# Reading the interface between a minibinder and an E2 enzyme

Target sequence: MSTSSDRRLQKELNEMLKNPISGISVDTGAMKDDDLYKWHIQLSGSKGTFYDGERFTLQFKFSSTYPLDSPQVIFIGDNIPAHPHVYSNGHICLSILTEDWSPALTVEGVCLSIISMLSSAKVKKRPADDKIYVRICSKNPKKTKWDFHDEKA

Starting binder sequence: SLEEEIDKLSEVAKKILKKLIKYFKVNFKKFFKRSKFDSKFLLDALIDYLAQENGISEKDTEKMKKAIEKLIKKFKKKYKKKKKQ

Folding the sequences together gives this model.
Amino acid sequence: MSTSSDRRLQKELNEMLKNPISGISVDTGAMKDDDLYKWHIQLSGSKGTFYDGERFTLQFKFSSTYPLDSPQVIFIGDNIPAHPHVYSNGHICLSILTEDWSPALTVEGVCLSIISMLSSAKVKKRPADDKIYVRICSKNPKKTKWDFHDEKA
Amino acid sequence: SLEEEIDKLSEVAKKILKKLIKYFKVNFKKFFKRSKFDSKFLLDALIDYLAQENGISEKDTEKMKKAIEKLIKKFKKKYKKKKKQ
């Protein structure tokens, strides 16, 4: 019997596969044992930005209470984008992943927010505290108390 | 009218604009917690990305930006009324 989280995740997956946005791709081949609670999503870097010609992989992990509880979202793989809100371990300093999460947000909406963050970058550099953060942080970025300094980048 | 402008967009641009409107409505409070200036820049950067990746013309891209700008102004006016209570 499906849970409400199962139904929501299946609906979101079907919608993203049926009506894709070019530049955002769900990697269904990476979903082991049809596990709906762990997704990999490929993002394309936009031409004319710092990330022209780059591709990034996001990992989404969901709890059994999704969408009431936000997904855990990090960059993984060989190319973690250099950005003032993206740490070298793939952790992302973005308020919608924690304090500004809403059940009305979707995986696609999170991807759009991350793209907006990357596409608006003014510098292609890690956060100033990257070395310290990576050493002491929780493996779960949702447990980190972020200082957003007004906003975003 | 805004509806007439949307009807003149290419089919890809219409699909993307509908996704953007839904995205903005969900994130409305987030954009007002930030400065008004940052909200416009963030959304314009997103629109430019989507237009480039999905083959949307410059003309249609500007129409999409204008439609989103009108939506931002409408929601700011509504939000300011609520803040005054």

The target was an N-terminal E2 ubiquitin-conjugating enzyme, and the binder an 85-residue helical miniprotein. Binder helices 2 and 3 lay against the target helix spanning Glu108 to Ser120 and reached the loops around Ser22, Ser46 and Asp100.

All structures and outcomes here were computed, with each mutation's effect inferred from a modelled interface rather than measured. Each round mutated the parent sequence, meaning the best design so far. Mutated residues always belong to the binder.

## Round 1: Asp38 to Asn and Glu53 to Gly

In helix 3, Asp38 sat near the like charge of target Asp150, and Glu53 made a backbone hydrogen bond to target Ser22. Against the parent sequence, predicted binding was far weaker.

No reliable pose emerged. Glycine may have loosened the helix, but the effects of the two mutations could not be separated.

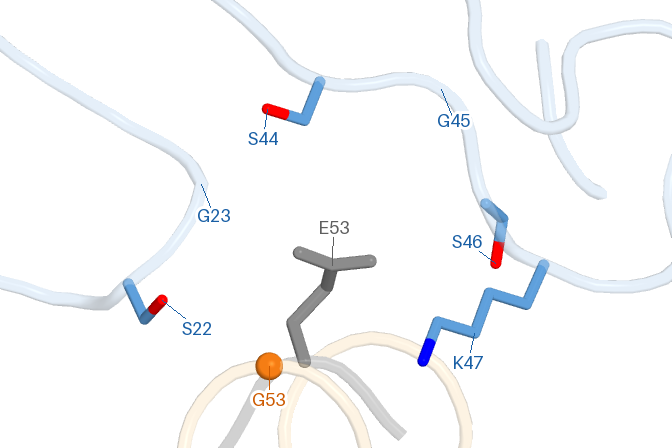
Glu53 to Gly near target Ser22, Gly23 and Ser44 to Lys47, with the old side chain gray, the new one orange and target residues blue. Dashes in these pictures mark polar contacts in a single prediction; some don't hold up in repeat predictions, and the text doesn't count them.

## Round 2: Leu46 to Ile

Leu46, in helix 3, packed against target Leu112, Ile115 and Ser116. The variant's modelled binding was judged far worse than the parent's.

The complex could not be placed with confidence. Isoleucine is as hydrophobic as leucine but branches next to the backbone, so shape probably mattered here.

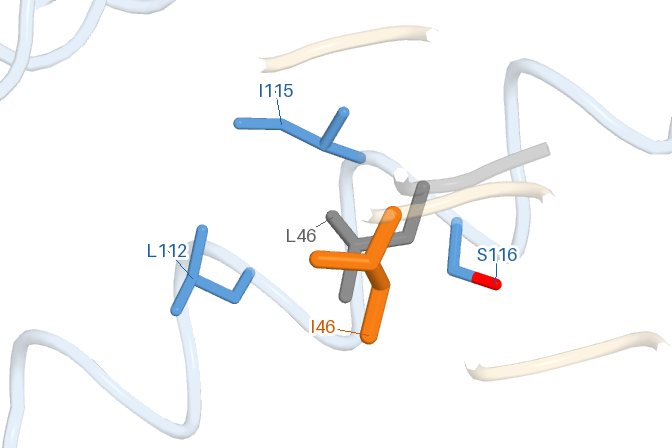
Leu46 to Ile beside target Leu112, Ile115 and Ser116.

## Round 3: Tyr23 to Ala and Ala45 to Gly

Tyr23, in helix 2, covered target Gly109, Leu112 and Ser113 and hydrogen-bonded to Ser113. Ala45, in helix 3, rested on target Ser119 and Ser120. The prediction placed the pair far below the parent sequence.

No dependable pose remained. Both mutations removed packing atoms, and either could have been responsible.

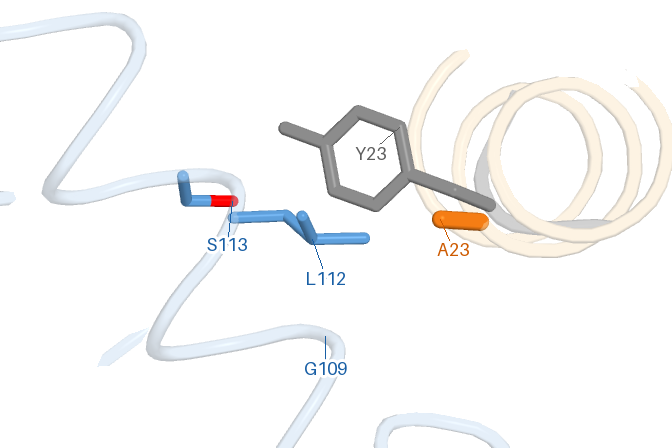
Tyr23 to Ala, laid onto the parent's pose, with target Gly109, Leu112 and Ser113.

## Round 4: Leu46 to Val

This mutation shortened the side chain contacting target Leu112, Ile115 and Ser116. Its expected effect on affinity was strongly detrimental.

The pose was again uncertain. Valine shares isoleucine's early branch, which suggested that this patch needed leucine's shape or its greater preference for helices.

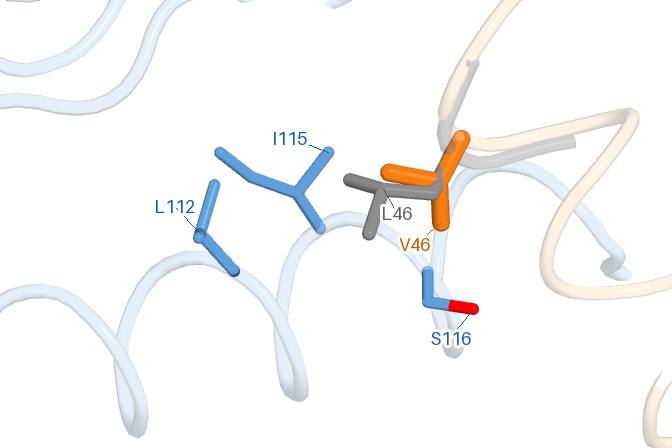
Leu46 to Val, laid onto the parent's pose, with target Leu112, Ile115 and Ser116.

## Round 5: Leu43 to Ile and Asn54 to Val

In helix 3, Leu43 only grazed target Ser116, while Asn54 lay against target Ser22 and hydrogen-bonded to its backbone. In silico, the pair lowered affinity sharply.

The binder found no convincing placement. Valine cannot make a side-chain hydrogen bond, although Ile43 may also have contributed.

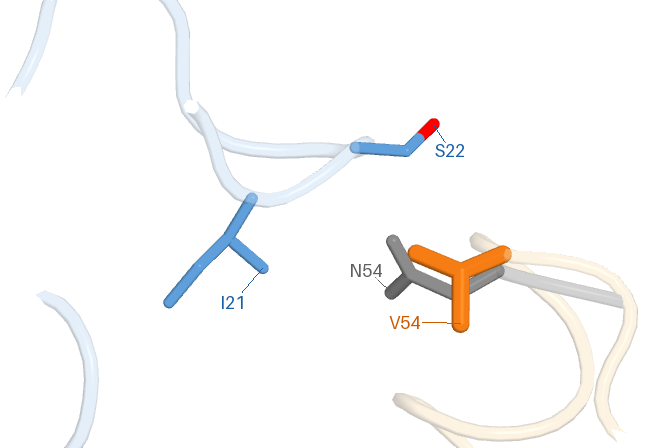
Asn54 to Val, laid onto the parent's pose, with target Ile21 and Ser22.

## Round 6: Asn54 to Leu

Here Asn54, the partner of target Ser22, was changed alone. Compared with the parent sequence, computed binding was much weaker.

No trustworthy pose resulted. Leucine is close to asparagine in size, so the missing amide was the likely cause.

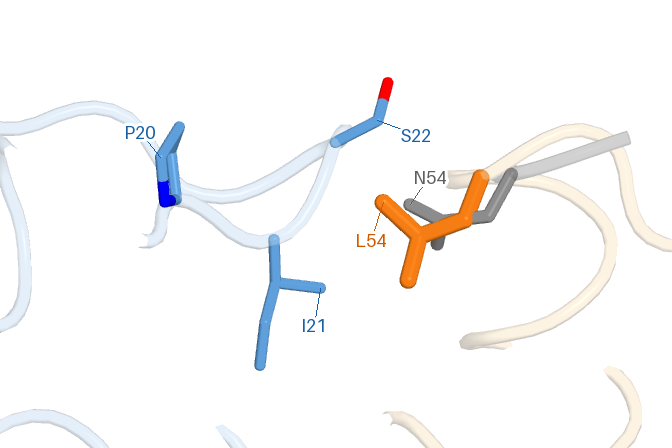
Asn54 to Leu, laid onto the parent's pose, with target Pro20, Ile21 and Ser22.

## Round 7: Leu50 to Ala

Leu50, a helical turn beyond Leu46, packed against target Leu112. The variant's predicted binding was judged much worse.

Its position on the target was unresolved. Alanine was probably too short to help cover this hydrophobic patch.

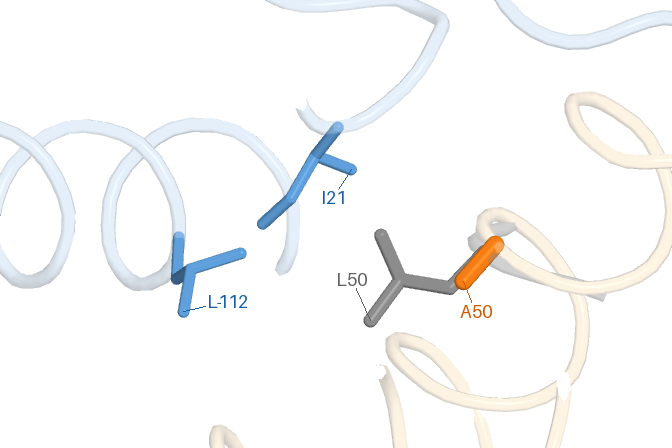
Leu50 to Ala, laid onto the parent's pose, with target Ile21 and Leu112.

## Round 8: Glu53 to Gln

Glu53 met the target through its backbone hydrogen bond to Ser22. Modelling placed the glutamine variant above the parent sequence, and it became the new parent.

Gln53 kept that bond and added packing on target Gly23. Binder Lys19 and Gln52 also gained packing on target Asn19 and Ser46, respectively. A neutral side chain of the same length may have settled more easily against these loops.

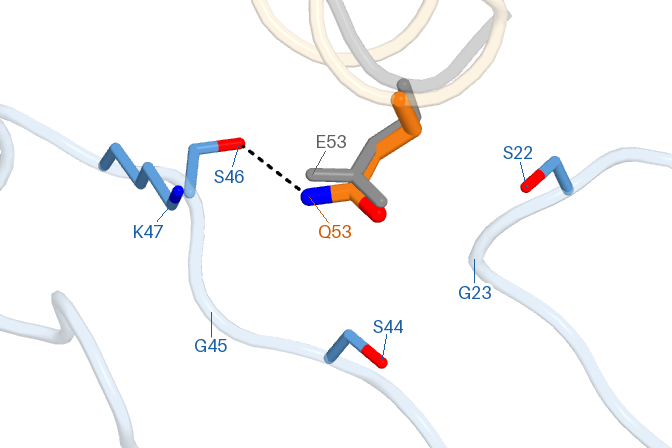
Glu53 to Gln beside target Ser22, Gly23 and Ser44 to Lys47.

## Round 9: Asn27 to Thr and Lys30 to Met

In helix 2, Asn27 brushed target Ile96 and Leu105, and Lys30 packed against Ile96. The expected effect on affinity was beneficial, and both mutations joined Gln53 in the parent sequence.

Thr27 only skimmed Leu105, while Met30 lay against target Ile96 and Asp100. Binder Lys19 lost its recent packing on target Asn19. An uncharged residue may have suited Ile96 better, but neither mutation could be credited alone.

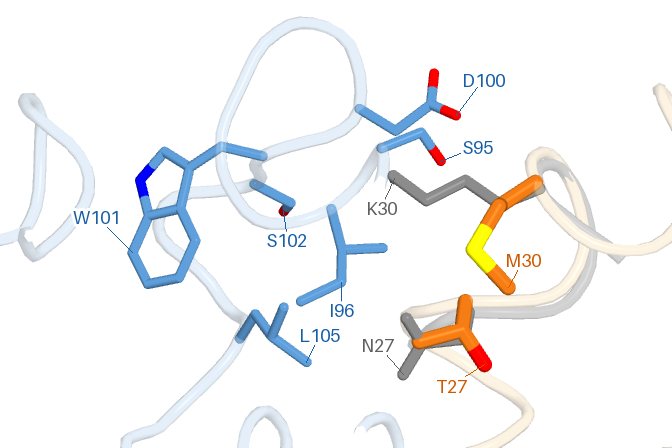
Lys30 to Met and Asn27 to Thr near target Ile96, Asp100 and Leu105.

## Round 10: Phe41 to Ala and Ile68 to Val

Phe41, in helix 3, now packed against target Ser120 and Lys122. Ile68, in helix 4, had no lasting target contact. In silico, affinity was essentially unaltered, so the parent was kept.

Neither new residue engaged the target steadily, suggesting that the ring's contacts contributed little.

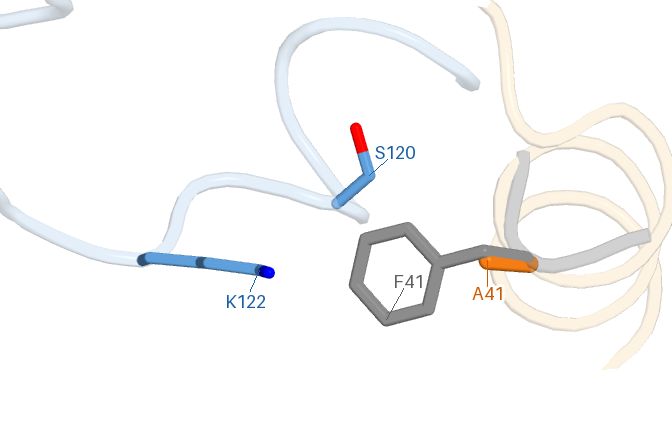
Phe41 to Ala near target Ser120 and Lys122.

## Round 11: Tyr23 to Gly

In this parent, Tyr23 spanned target Leu105, Gly109, Leu112 and Ser113, still hydrogen-bonding to Ser113. Against the parent sequence, predicted binding was far weaker.

Gly23 held none of these contacts, and binder Phe41 lost target Lys122. Target Gly109 has no side chain, so it probably left a hollow that the ring had filled.

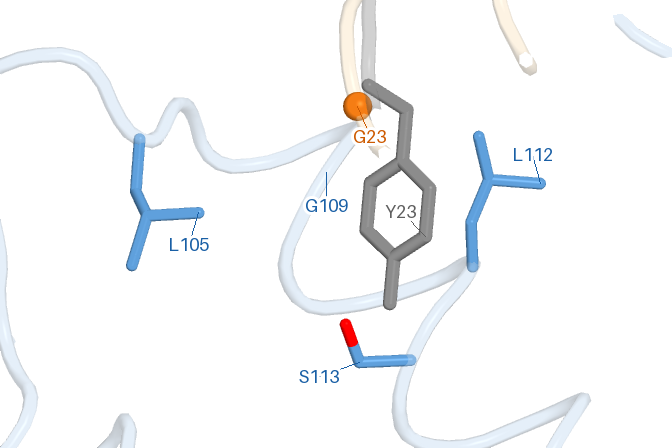
Tyr23 to Gly opposite target Leu105, Gly109, Leu112 and Ser113.

## Round 12: Tyr23 to Val

A small hydrophobic side chain replaced the same ring and its hydroxyl. Modelled binding was judged worse than the parent's.

Val23 made only glancing contact with target Gly109, Leu112 and Ser113, with no hydrogen bond. That fitted a loss milder than glycine's and pointed to a need for reach.

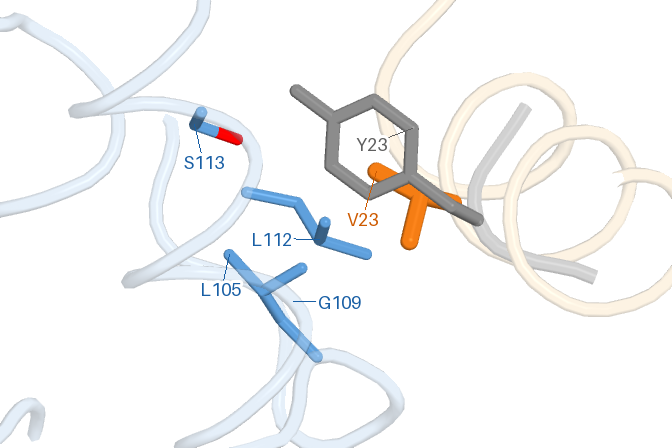
Tyr23 to Val opposite target Leu105, Gly109, Leu112 and Ser113.

## Round 13: Tyr23 to Val and Glu69 to Lys

The valine mutation was paired with a charge reversal at Glu69, a helix 4 residue without steady target contact. The prediction placed this variant far below the parent sequence.

Val23 again just grazed the target, Lys69 made no lasting contact, and binder Ile16 lost target Ile21. Lys69 apparently added to the cost of valine, for reasons the contacts did not settle.

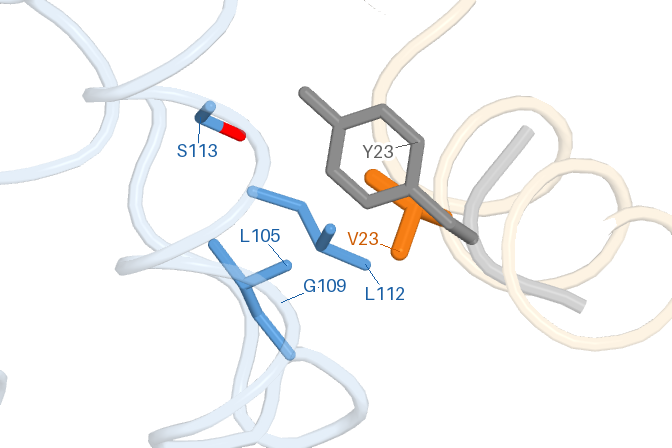
Tyr23 to Val in the double mutant, with target Leu105, Gly109, Leu112 and Ser113.

## Round 14: Met30 to Ala

Met30 lay against target Ile96 and Asp100. No real effect on affinity was expected from the model, and methionine stayed.

Ala30 retained only the Asp100 contact. Packing on Ile96 therefore seemed dispensable, and the gain in round 9 may have come from removing lysine or introducing Thr27.

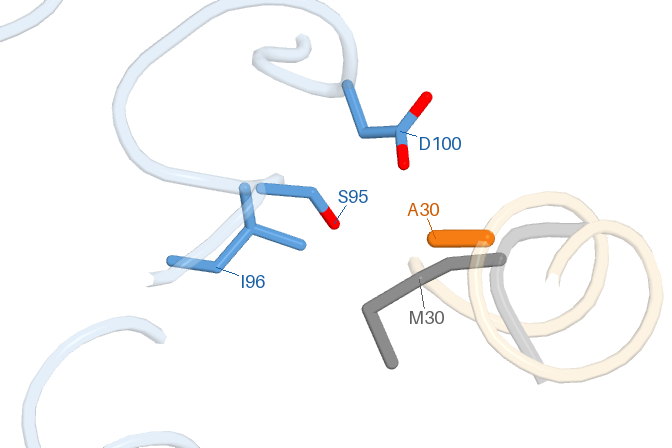
Met30 to Ala near target Ser95, Ile96 and Asp100.

## Round 15: Leu42 to Met and Tyr49 to His

In helix 3, Leu42 made a backbone hydrogen bond to target Ser116. Tyr49 hydrogen-bonded to the backbone of target Gly23 and Ser44 and packed against Ser46 and Ile115. In silico, affinity held about steady, and the pair was not adopted.

Met42 preserved the backbone bond. His49 kept the packing and hydrogen-bonded to target Ser46 instead, so another polar ring apparently could serve here.

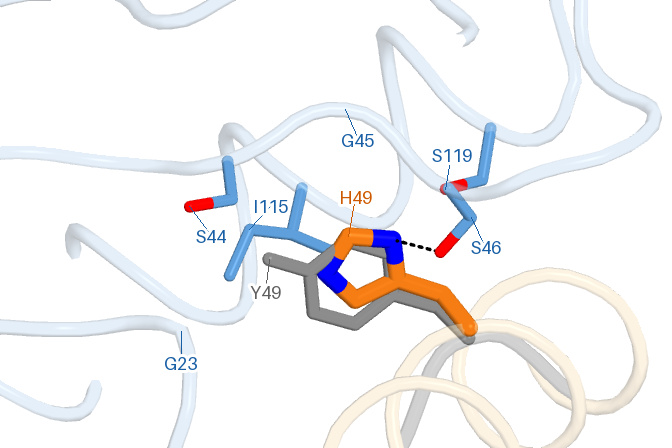
Tyr49 to His among target Gly23, Ser44, Ser46 and Ile115.

## Round 16: Lys19 to Gly

Lys19, in helix 2, formed a salt bridge with target Glu108, hydrogen-bonded to the backbone of target Asn19 and packed against Ile21. Relative to the parent sequence, computed binding was much weaker.

Gly19 lost all of these. Binder Ile16, Phe41 and Leu46 also lost packing on target Ile21, Lys122 and Ser116, respectively. Lysine probably anchored this end, though glycine may also have weakened the helix.

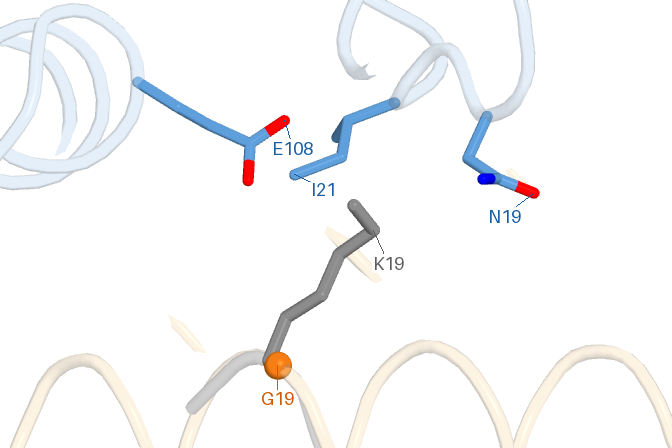
Lys19 to Gly near target Asn19, Ile21 and Glu108.

## Round 17: Gln53 to Trp

Besides its contacts with target Ser22 and Gly23, Gln53 now hydrogen-bonded to the backbone of target Gly45. The variant's predicted binding was judged equivalent, so glutamine remained.

Trp53 lost its hydrogen bonds but packed against target Ser22, Gly23 and Ser44. Binder Tyr49 shifted its packing from target Ser46 to Gly23, and Asn54 gained a hydrogen bond to Ser22. These gains plausibly offset the losses.

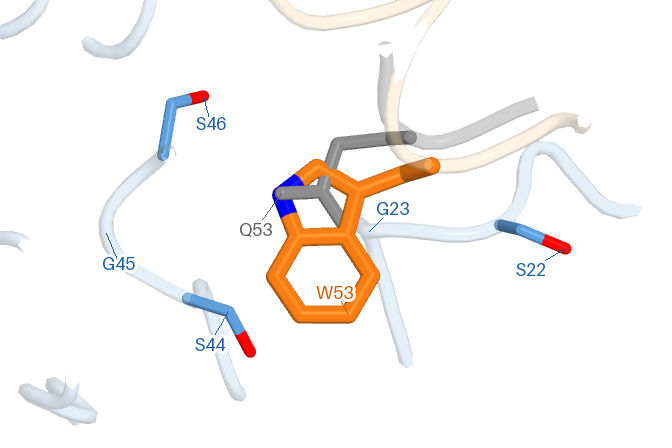
Gln53 to Trp beside target Ser22, Gly23 and Ser44 to Ser46.

## Round 18: Phe41 to Leu and Asn54 to Asp

Phe41 rested on target Ser120 and Lys122, and Asn54 hydrogen-bonded to the backbone of target Ser22. Modelling placed the pair below the parent sequence.

Neither new residue held a steady contact. Binder Leu50 moved from target Leu112 to Ile21, while Ile16 lost target Ile21 and Ala45 lost Ser120. Aspartate, whose side chain cannot donate a hydrogen bond, was the likelier cause given round 10, though it was not tested alone.

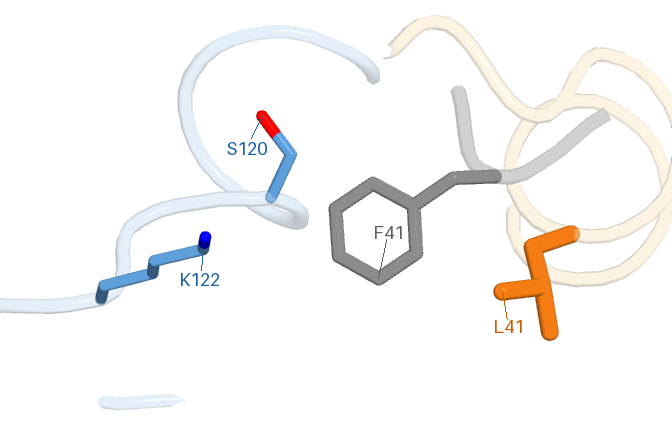
Phe41 to Leu near target Ser120 and Lys122.

## The resulting design

The best design came from round 9 and carried Asn27 to Thr, Lys30 to Met and Glu53 to Gln. It was predicted to bind far better than the starting design, with a confidently modelled interface.

Final binder sequence: SLEEEIDKLSEVAKKILKKLIKYFKVTFKMFFKRSKFDSKFLLDALIDYLAQQNGISEKDTEKMKKAIEKLIKKFKKKYKKKKKQ

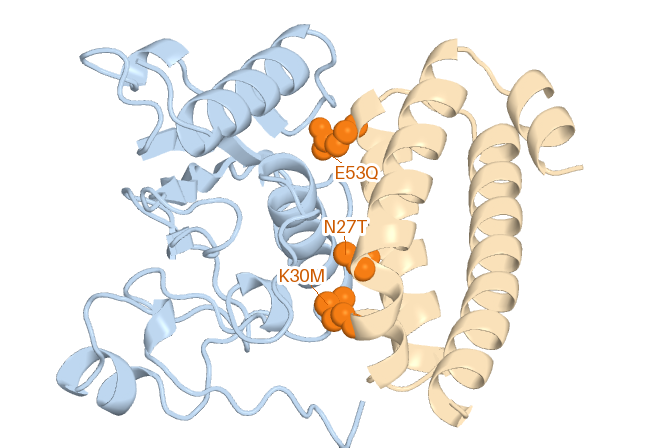
The final complex, with the target pale blue, the binder pale orange and the side chains that differ from the start as orange spheres.

## What this target wants from a binder

The predictions favored leucines at binder positions 46 and 50 over the hydrophobic patch around target Leu112, and tyrosine at 23 reaching across target Gly109 to Ser113. Beside this core, they favored lysine at 19 facing target Glu108 and asparagine at 54 bonding to the backbone of target Ser22. At 53, neutral glutamine was preferred to glutamate, and tryptophan did about as well as glutamine.

Position 30 accepted methionine or alanine, while alanine at 41 and histidine at 49 were tolerated within double mutants. The predictions argued against isoleucine or valine at 46, small side chains at 23 or 50, glycine at 19, and hydrophobic or, less certainly, acidic replacements at 54.